Scientist: Which surface of the target does this nanobody cover?

Colleague: A largely hydrophobic patch on an Actinacidiphila monooxygenase, where a helix lies beside an exposed strand. All the structures and binding outcomes here are computed, and none is measured.

Scientist: The target sequence is: MFGLTTRWSLAGTGSDVSDRLREYVGKESQPRFTGRPGLIEKIWTMQPGGFFAGNYLWATEQARSEFVASLATTPSKVTEIVGHGPDIIVEFEVIAVAEGGEGMAGITELGTAFRASA

The starting nanobody is: QVQLVESGGGLVQAGGSLRLSCAASGRTSSIHQTGWFRQAPGKEREFVAAIGILLGKTYYADSVKGRFTISRDNAKNTVYLQMNSLKPEDTAVYYCAAARIYDTRAYLQELYDYWGQGTQVTVSS

A model of the two together, with the target as the first chain:
């Protein structure tokens, strides 16, 4: 698996930015990435007032490379909301994944994170 | 792996200009940021400038702002440092460095995974 993290600093941003990011993720970004070809999983993470990140697991290096290249030509809505571009972009190798004893139950409470089977 | 080769160094009079080149070869698609560092005799190696390969954002040490310009040619896998209004205190060995990460704290030497062998720049008064 081929990992990617893009992170924005939220330091010095307006007090409403974290709420706007939550709304954007729930209404636009999460539905858009749900079911995307070549993507195994995307996890949005935030420390309000600190950082906001997209964390991706891509099935192939090519799928990751194509997405990374698109960042240069298609500005993220996150950049618009935050008011500046990302402060970290990093590619990584996923060398192992373990499913914990709680499984996926807690994740489904964060909305439609997974495609419905039926 | 990635190999970096600097070129363009030399001797120049104060007030003059030089253009350094950093040519990358090997697995160049893994490079997200390229920077220039310099080391004068008896001094610590210091940050000069850096550029993000994907988005083109540039960073400069305060001592070179307005005089030096970093640029990239992604088709050639080459990064340039245009050095204008050179001063004797710019005399140093200049090292090209490349990172597999883009980070806005471009001055951090530990970010850079690959280093060239350096090119000498000498500015005479």
């Amino acid at each position: 698996m081929f990992g990617l993290t893009t992170r924005w600093s939220l330091a010095g941003t307006g007090s409403d930015v974290s709420d706007r990011l939550r709304e954007y993720v729930g209404k636009e970004s999460q539905p858009r990435f749900t079911g995307r070809p070549g993507l195994i999983e995307k996890i949005w993470t935030m420390q309000p007032g600190g950082f906001f990140a997209g964390n991706y697991l891509w099935a192939t290096e090519q799928a990751r490379s194509e997405f990374v290249a698109s960042l240069a030509t298609t500005p993220s809505k996150v950049t618009e909301i935050v008011g500046h571009g990302p402060d970290i972009i990093v590619e990584f190798e996923v060398i192992a994944v373990a499913e914990g004893g709680e499984g996926m139950a807690g994740i489904t409470e964060l909305g439609t994170a997974f495609r419905a089977s039926a | 792996q990635v190999q970096l080769v600097e070129s363009g160094g030399g001797l120049v009079q104060a007030g003059g200009s030089l253009r350094l080149s950093c040519a990358a070869s090997g697995r160049t698609s893994s490079i997200h940021q390229t920077g220039w560092f310099r080391q004068a005799p008896g001094k610590e190696r210091e940050f000069v400038a850096a550029i993000g390969i994907l988005l083109g954002k540039t960073y400069y040490a305060d001592s070179v702002k307005g005089r030096f310009t970093i640029s990239r040619d992604n088709a050639k896998n080459t990064v340039y440092l245009q050095m204008n209004s050179l001063k004797p205190e710019d005399t140093a060995v200049y090292y090209c460095a490349a990172a597999r990460i883009y980070d806005t704290r471009a001055y951090l030497q530990e970010l850079y995974d690959y280093w060239g062998q350096g090119t000498q720049v000498t500015v005479s008064s």

Numbering sequentially along each chain, what touches what?

Colleague: The binder's CDR3 runs along target strand residues D87 to V90. CDR2 covers V68, L71 and A72 on the helix, plus P86 in a loop. CDR1 reaches target E91 and forms a salt bridge from its R27 to target E61.

Scientist: Each step makes one swap in the parent, the best design so far. What's the verdict on I101M, in CDR3, where isoleucine rests on target I88 and V90?

Colleague: Indifferent: no real change in predicted binding. Methionine keeps V90 and loses I88, so another hydrophobic side chain seems adequate. The parent stays.

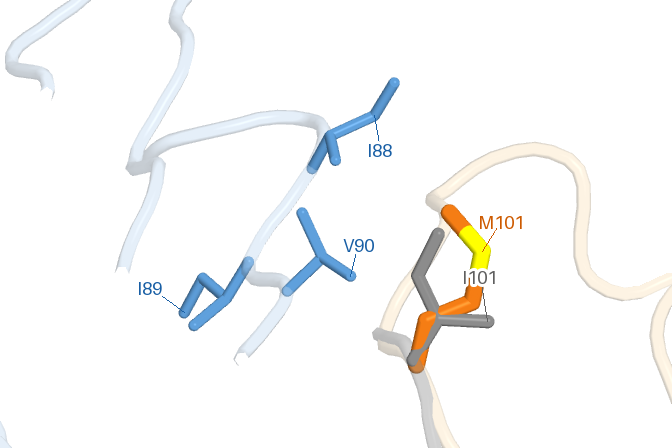
I101M near target I88, I89 and V90, with the old side chain gray, the new one orange and the target's residues blue. The close-ups each come from a single predicted structure, whose polar contacts are dashed; a bond that most other predictions lack is treated as absent in the text.

Scientist: The binder's D103, also in CDR3, only grazes target D87 and I88. Would you expect D103E to destabilise the complex?

Colleague: Yes, it is likely destabilised, so we keep aspartate. Glutamate grazes the same pair, leaving the loss unexplained by contacts. Perhaps the longer side chain misplaces its charge.

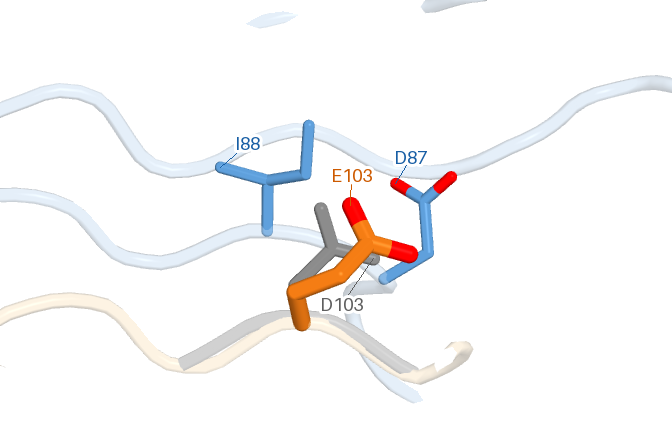
D103E beside target D87 and I88.

Scientist: In CDR2, L54 lies against target V68, L71 and A72. Does L54G compromise binding relative to the parent?

Colleague: Yes, severely in the prediction, and leucine stays. The variant has no reliable placement on the target. Glycine probably leaves that hydrophobic helix face uncovered, and may also loosen the loop.

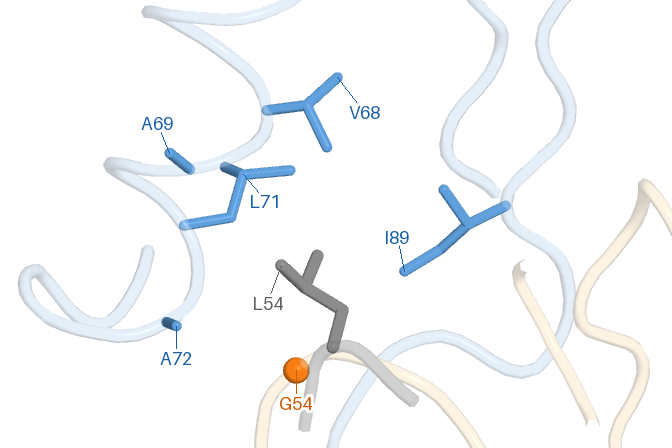
L54G laid onto the parent's pose, near target V68, A69, L71, A72 and I89.

Scientist: Judge R105N, at a CDR3 arginine with no lasting target contact. Does binding drop?

Colleague: Yes, predicted binding drops, and the swap is discarded. Asparagine doesn't engage the target either. Losing a positive charge near an acidic strand might matter, but no contact shows it.

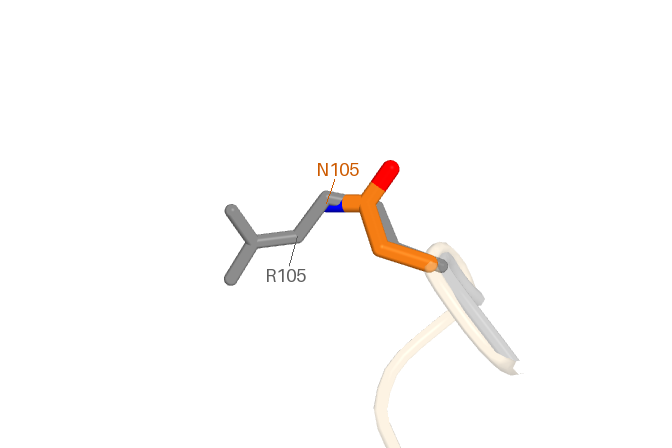
R105N, with no target residue close enough to draw.

Scientist: Back in CDR2, L55 touches target A72 and P86. What's the verdict on L55P?

Colleague: Unfavorable: weaker predicted binding, so the parent stands. Proline holds A72 but loses P86. The binder's L54 trades target V68 for P86 and I89, and its H32 gains a hydrogen bond to the target's I89 backbone. Proline's ring probably reshapes the loop, and the new contacts don't seem to compensate.

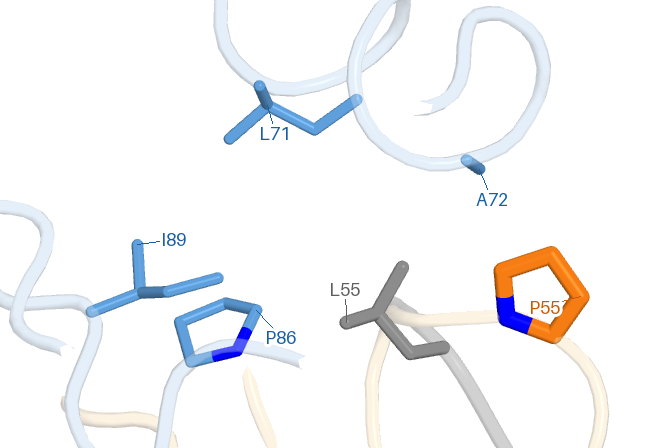
L55P near target L71, A72, P86 and I89.

Scientist: Y102 in CDR3 spans target D87, I88 and I89, with a backbone-to-backbone hydrogen bond to I89. Would Y102I destabilise the complex?

Colleague: Yes, it is likely destabilised a great deal, and we drop it. No convincing bound arrangement emerges. Isoleucine is hydrophobic but lacks the broad ring that probably seats this loop on the strand.

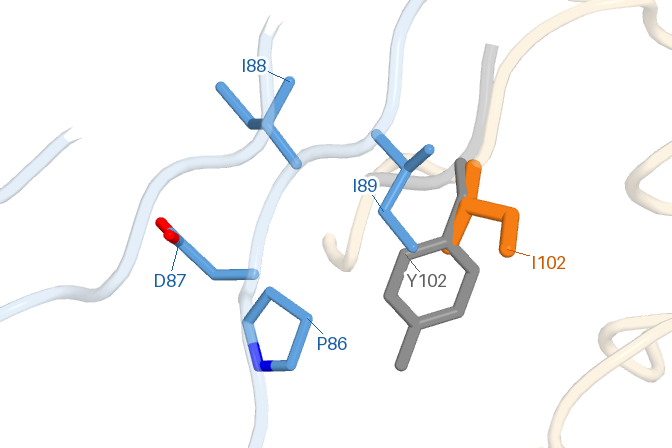
Y102I beside target P86 to I89.

Scientist: Does Y102V, replacing that same tyrosine on the strand, compromise binding?

Colleague: Yes, the predicted loss is large, so tyrosine stays. The binder's position is again uncertain. Valine generally suits strands, which suggests that a strand-friendly residue isn't enough here.

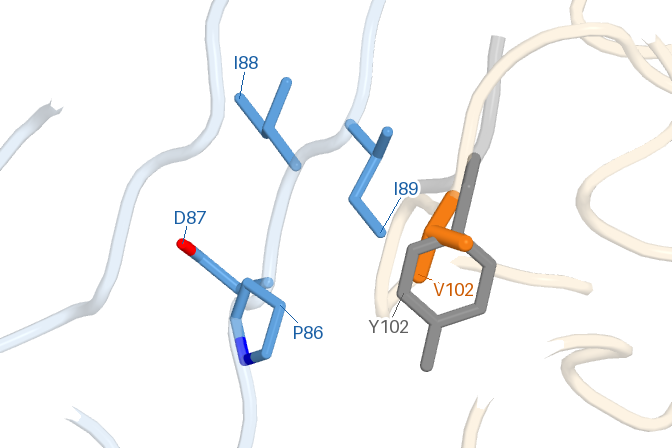
Y102V beside target P86 to I89.

Scientist: Judge Y102S, which puts a small polar residue in place of that ring. Does binding drop?

Colleague: Yes, steeply in the prediction, with no dependable pose, and the parent is unchanged. All three replacements could in principle make the backbone bond, so the missing ring is the likeliest common cause.

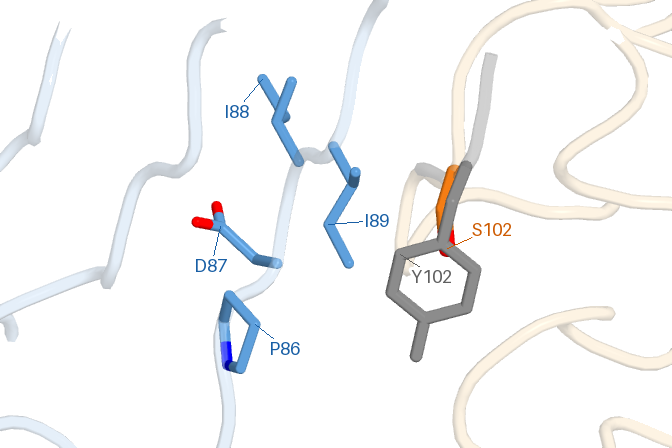
Y102S beside target P86 to I89.

Scientist: What's the verdict on D103S, at the aspartate that brushes target D87 and I88?

Colleague: Unfavorable: far weaker predicted binding, so it's set aside. The complex has no well-defined arrangement, which such light contacts don't explain. Since glutamate costs less, a carboxylate at aspartate's reach may help hold CDR3 in shape.

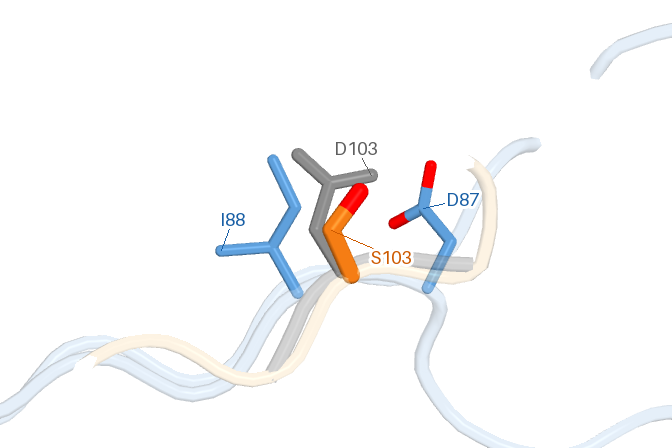
D103S beside target D87 and I88.

Scientist: In CDR1, H32 leans on target E91 and hydrogen-bonds to it. Would you expect H32Y to destabilise the complex?

Colleague: No, it is likely stabilised, and this becomes the parent. Tyrosine keeps both interactions with E91 and adds target V68 and I89. Its larger ring appears to bridge helix and strand while still offering the glutamate a polar partner.

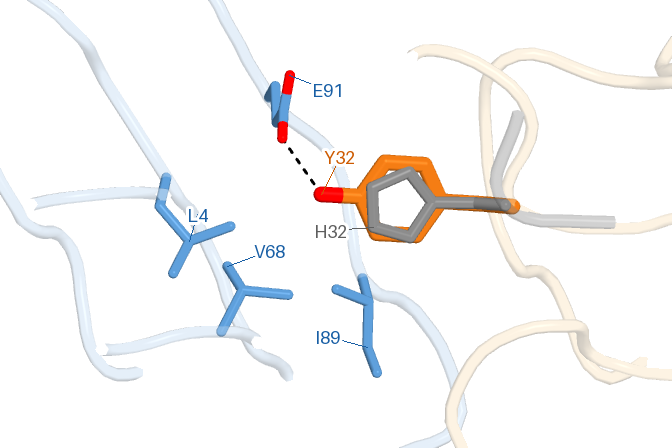
H32Y among target L4, V68, I89 and E91.

Scientist: T104 in CDR3 sits against target D87, and their backbones share a hydrogen bond. Does T104S compromise binding relative to the new parent?

Colleague: No, it's a predicted improvement, carried forward with H32Y. Serine makes the same contacts, so they don't explain the gain. Shedding the methyl group may let the backbone settle more comfortably.

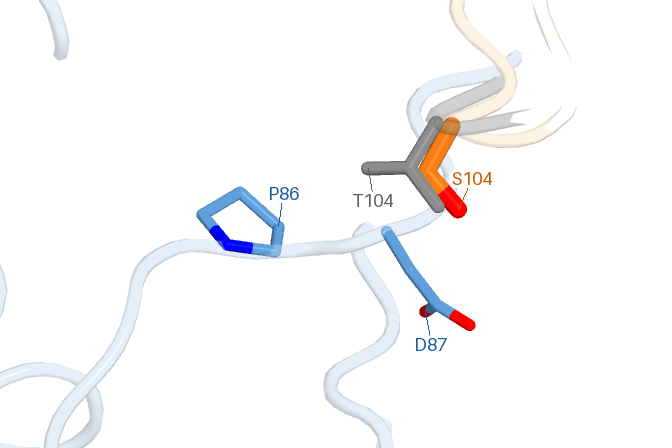
T104S near target P86 and D87.

Scientist: Judge T34V, at a CDR1 threonine without persistent target contact. Does binding drop?

Colleague: No, predicted binding holds steady, and the parent keeps threonine. Valine is similarly shaped and also stays off the target, so the hydroxyl seems dispensable.

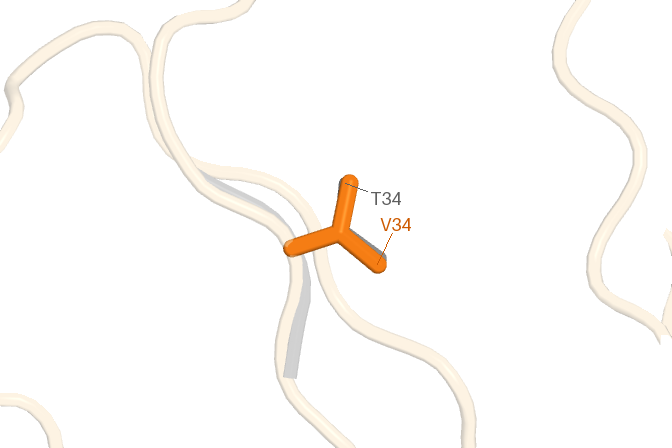
T34V, with no target residue close enough to draw.

Scientist: In this parent, the binder's I101 touches only target V90. What's the verdict on I101M now?

Colleague: Indifferent: predicted binding is about the same, and isoleucine remains. Methionine also touches V90, apparently doing the same hydrophobic job.

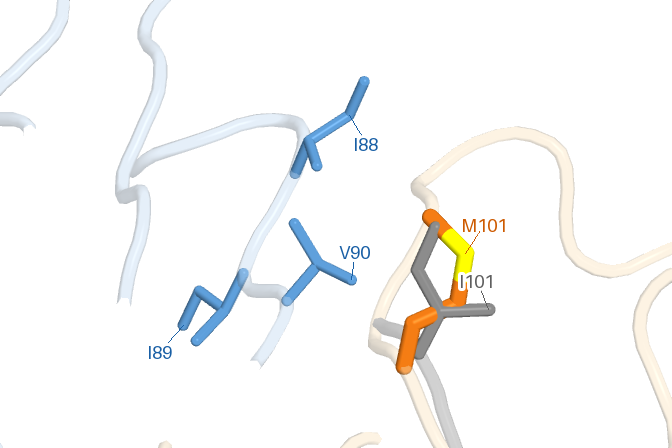
I101M near target I88, I89 and V90.

Scientist: S30 in CDR1 has no regular partner on the target. Would S30T destabilise the complex?

Colleague: No, stability likely stays the same, so we keep serine. Threonine finds no partner either, and its extra methyl probably has nothing to cover.

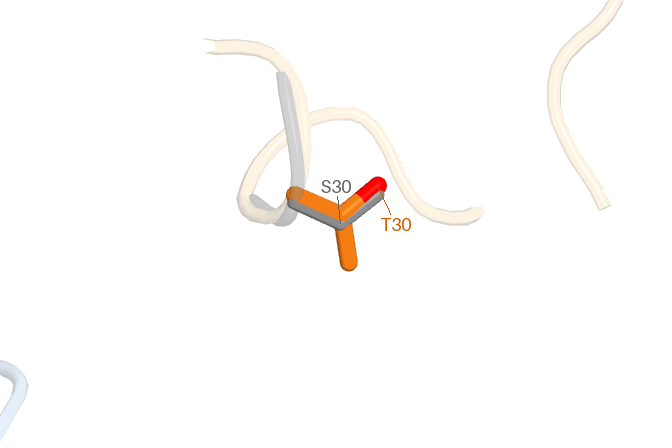
S30T, with no target residue close enough to draw.

Scientist: Q33, also in CDR1, makes no sustained target contact. Does Q33L compromise binding?

Colleague: No, it's a predicted improvement and becomes the parent. Leucine doesn't engage the target either, so the effect looks indirect. It might pack within the nanobody and steady the neighbouring Y32.

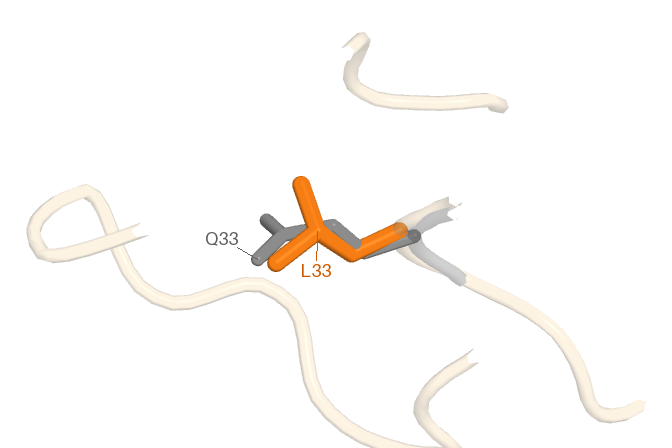
Q33L, with no target residue close enough to draw.

Scientist: Which design is best overall?

Colleague: The one carrying H32Y, Q33L and T104S. It has a confidently modelled interface and is predicted to bind far better than the start.

Its sequence is: QVQLVESGGGLVQAGGSLRLSCAASGRTSSIYLTGWFRQAPGKEREFVAAIGILLGKTYYADSVKGRFTISRDNAKNTVYLQMNSLKPEDTAVYYCAAARIYDSRAYLQELYDYWGQGTQVTVSS

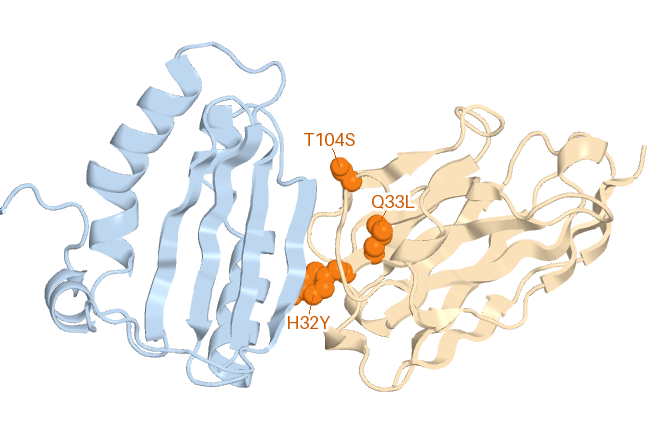
The whole final complex, target pale blue and binder pale orange, with the side chains that differ from the start as orange spheres.

Scientist: So what does this target want from a binder?

Colleague: The predictions favor hydrophobic cover across helix and strand, with backbone pairing along the strand. The binder's Y102 lays a ring over target D87 to I89 and bonds to the I89 backbone, while a small serine at 104 pairs with D87. Tyrosine at 32 links target V68 and I89 and hydrogen-bonds to E91. Leucines at 54 and 55 cover target V68, L71 and P86, and either isoleucine or methionine at 101 serves against V90.

With little or no direct contact, the binder's L33, D103 and R105 are also preferred. The predictions argue against glycine at 54, proline at 55, the smaller non-aromatic residues tried at 102, glutamate or serine at 103, and asparagine at 105.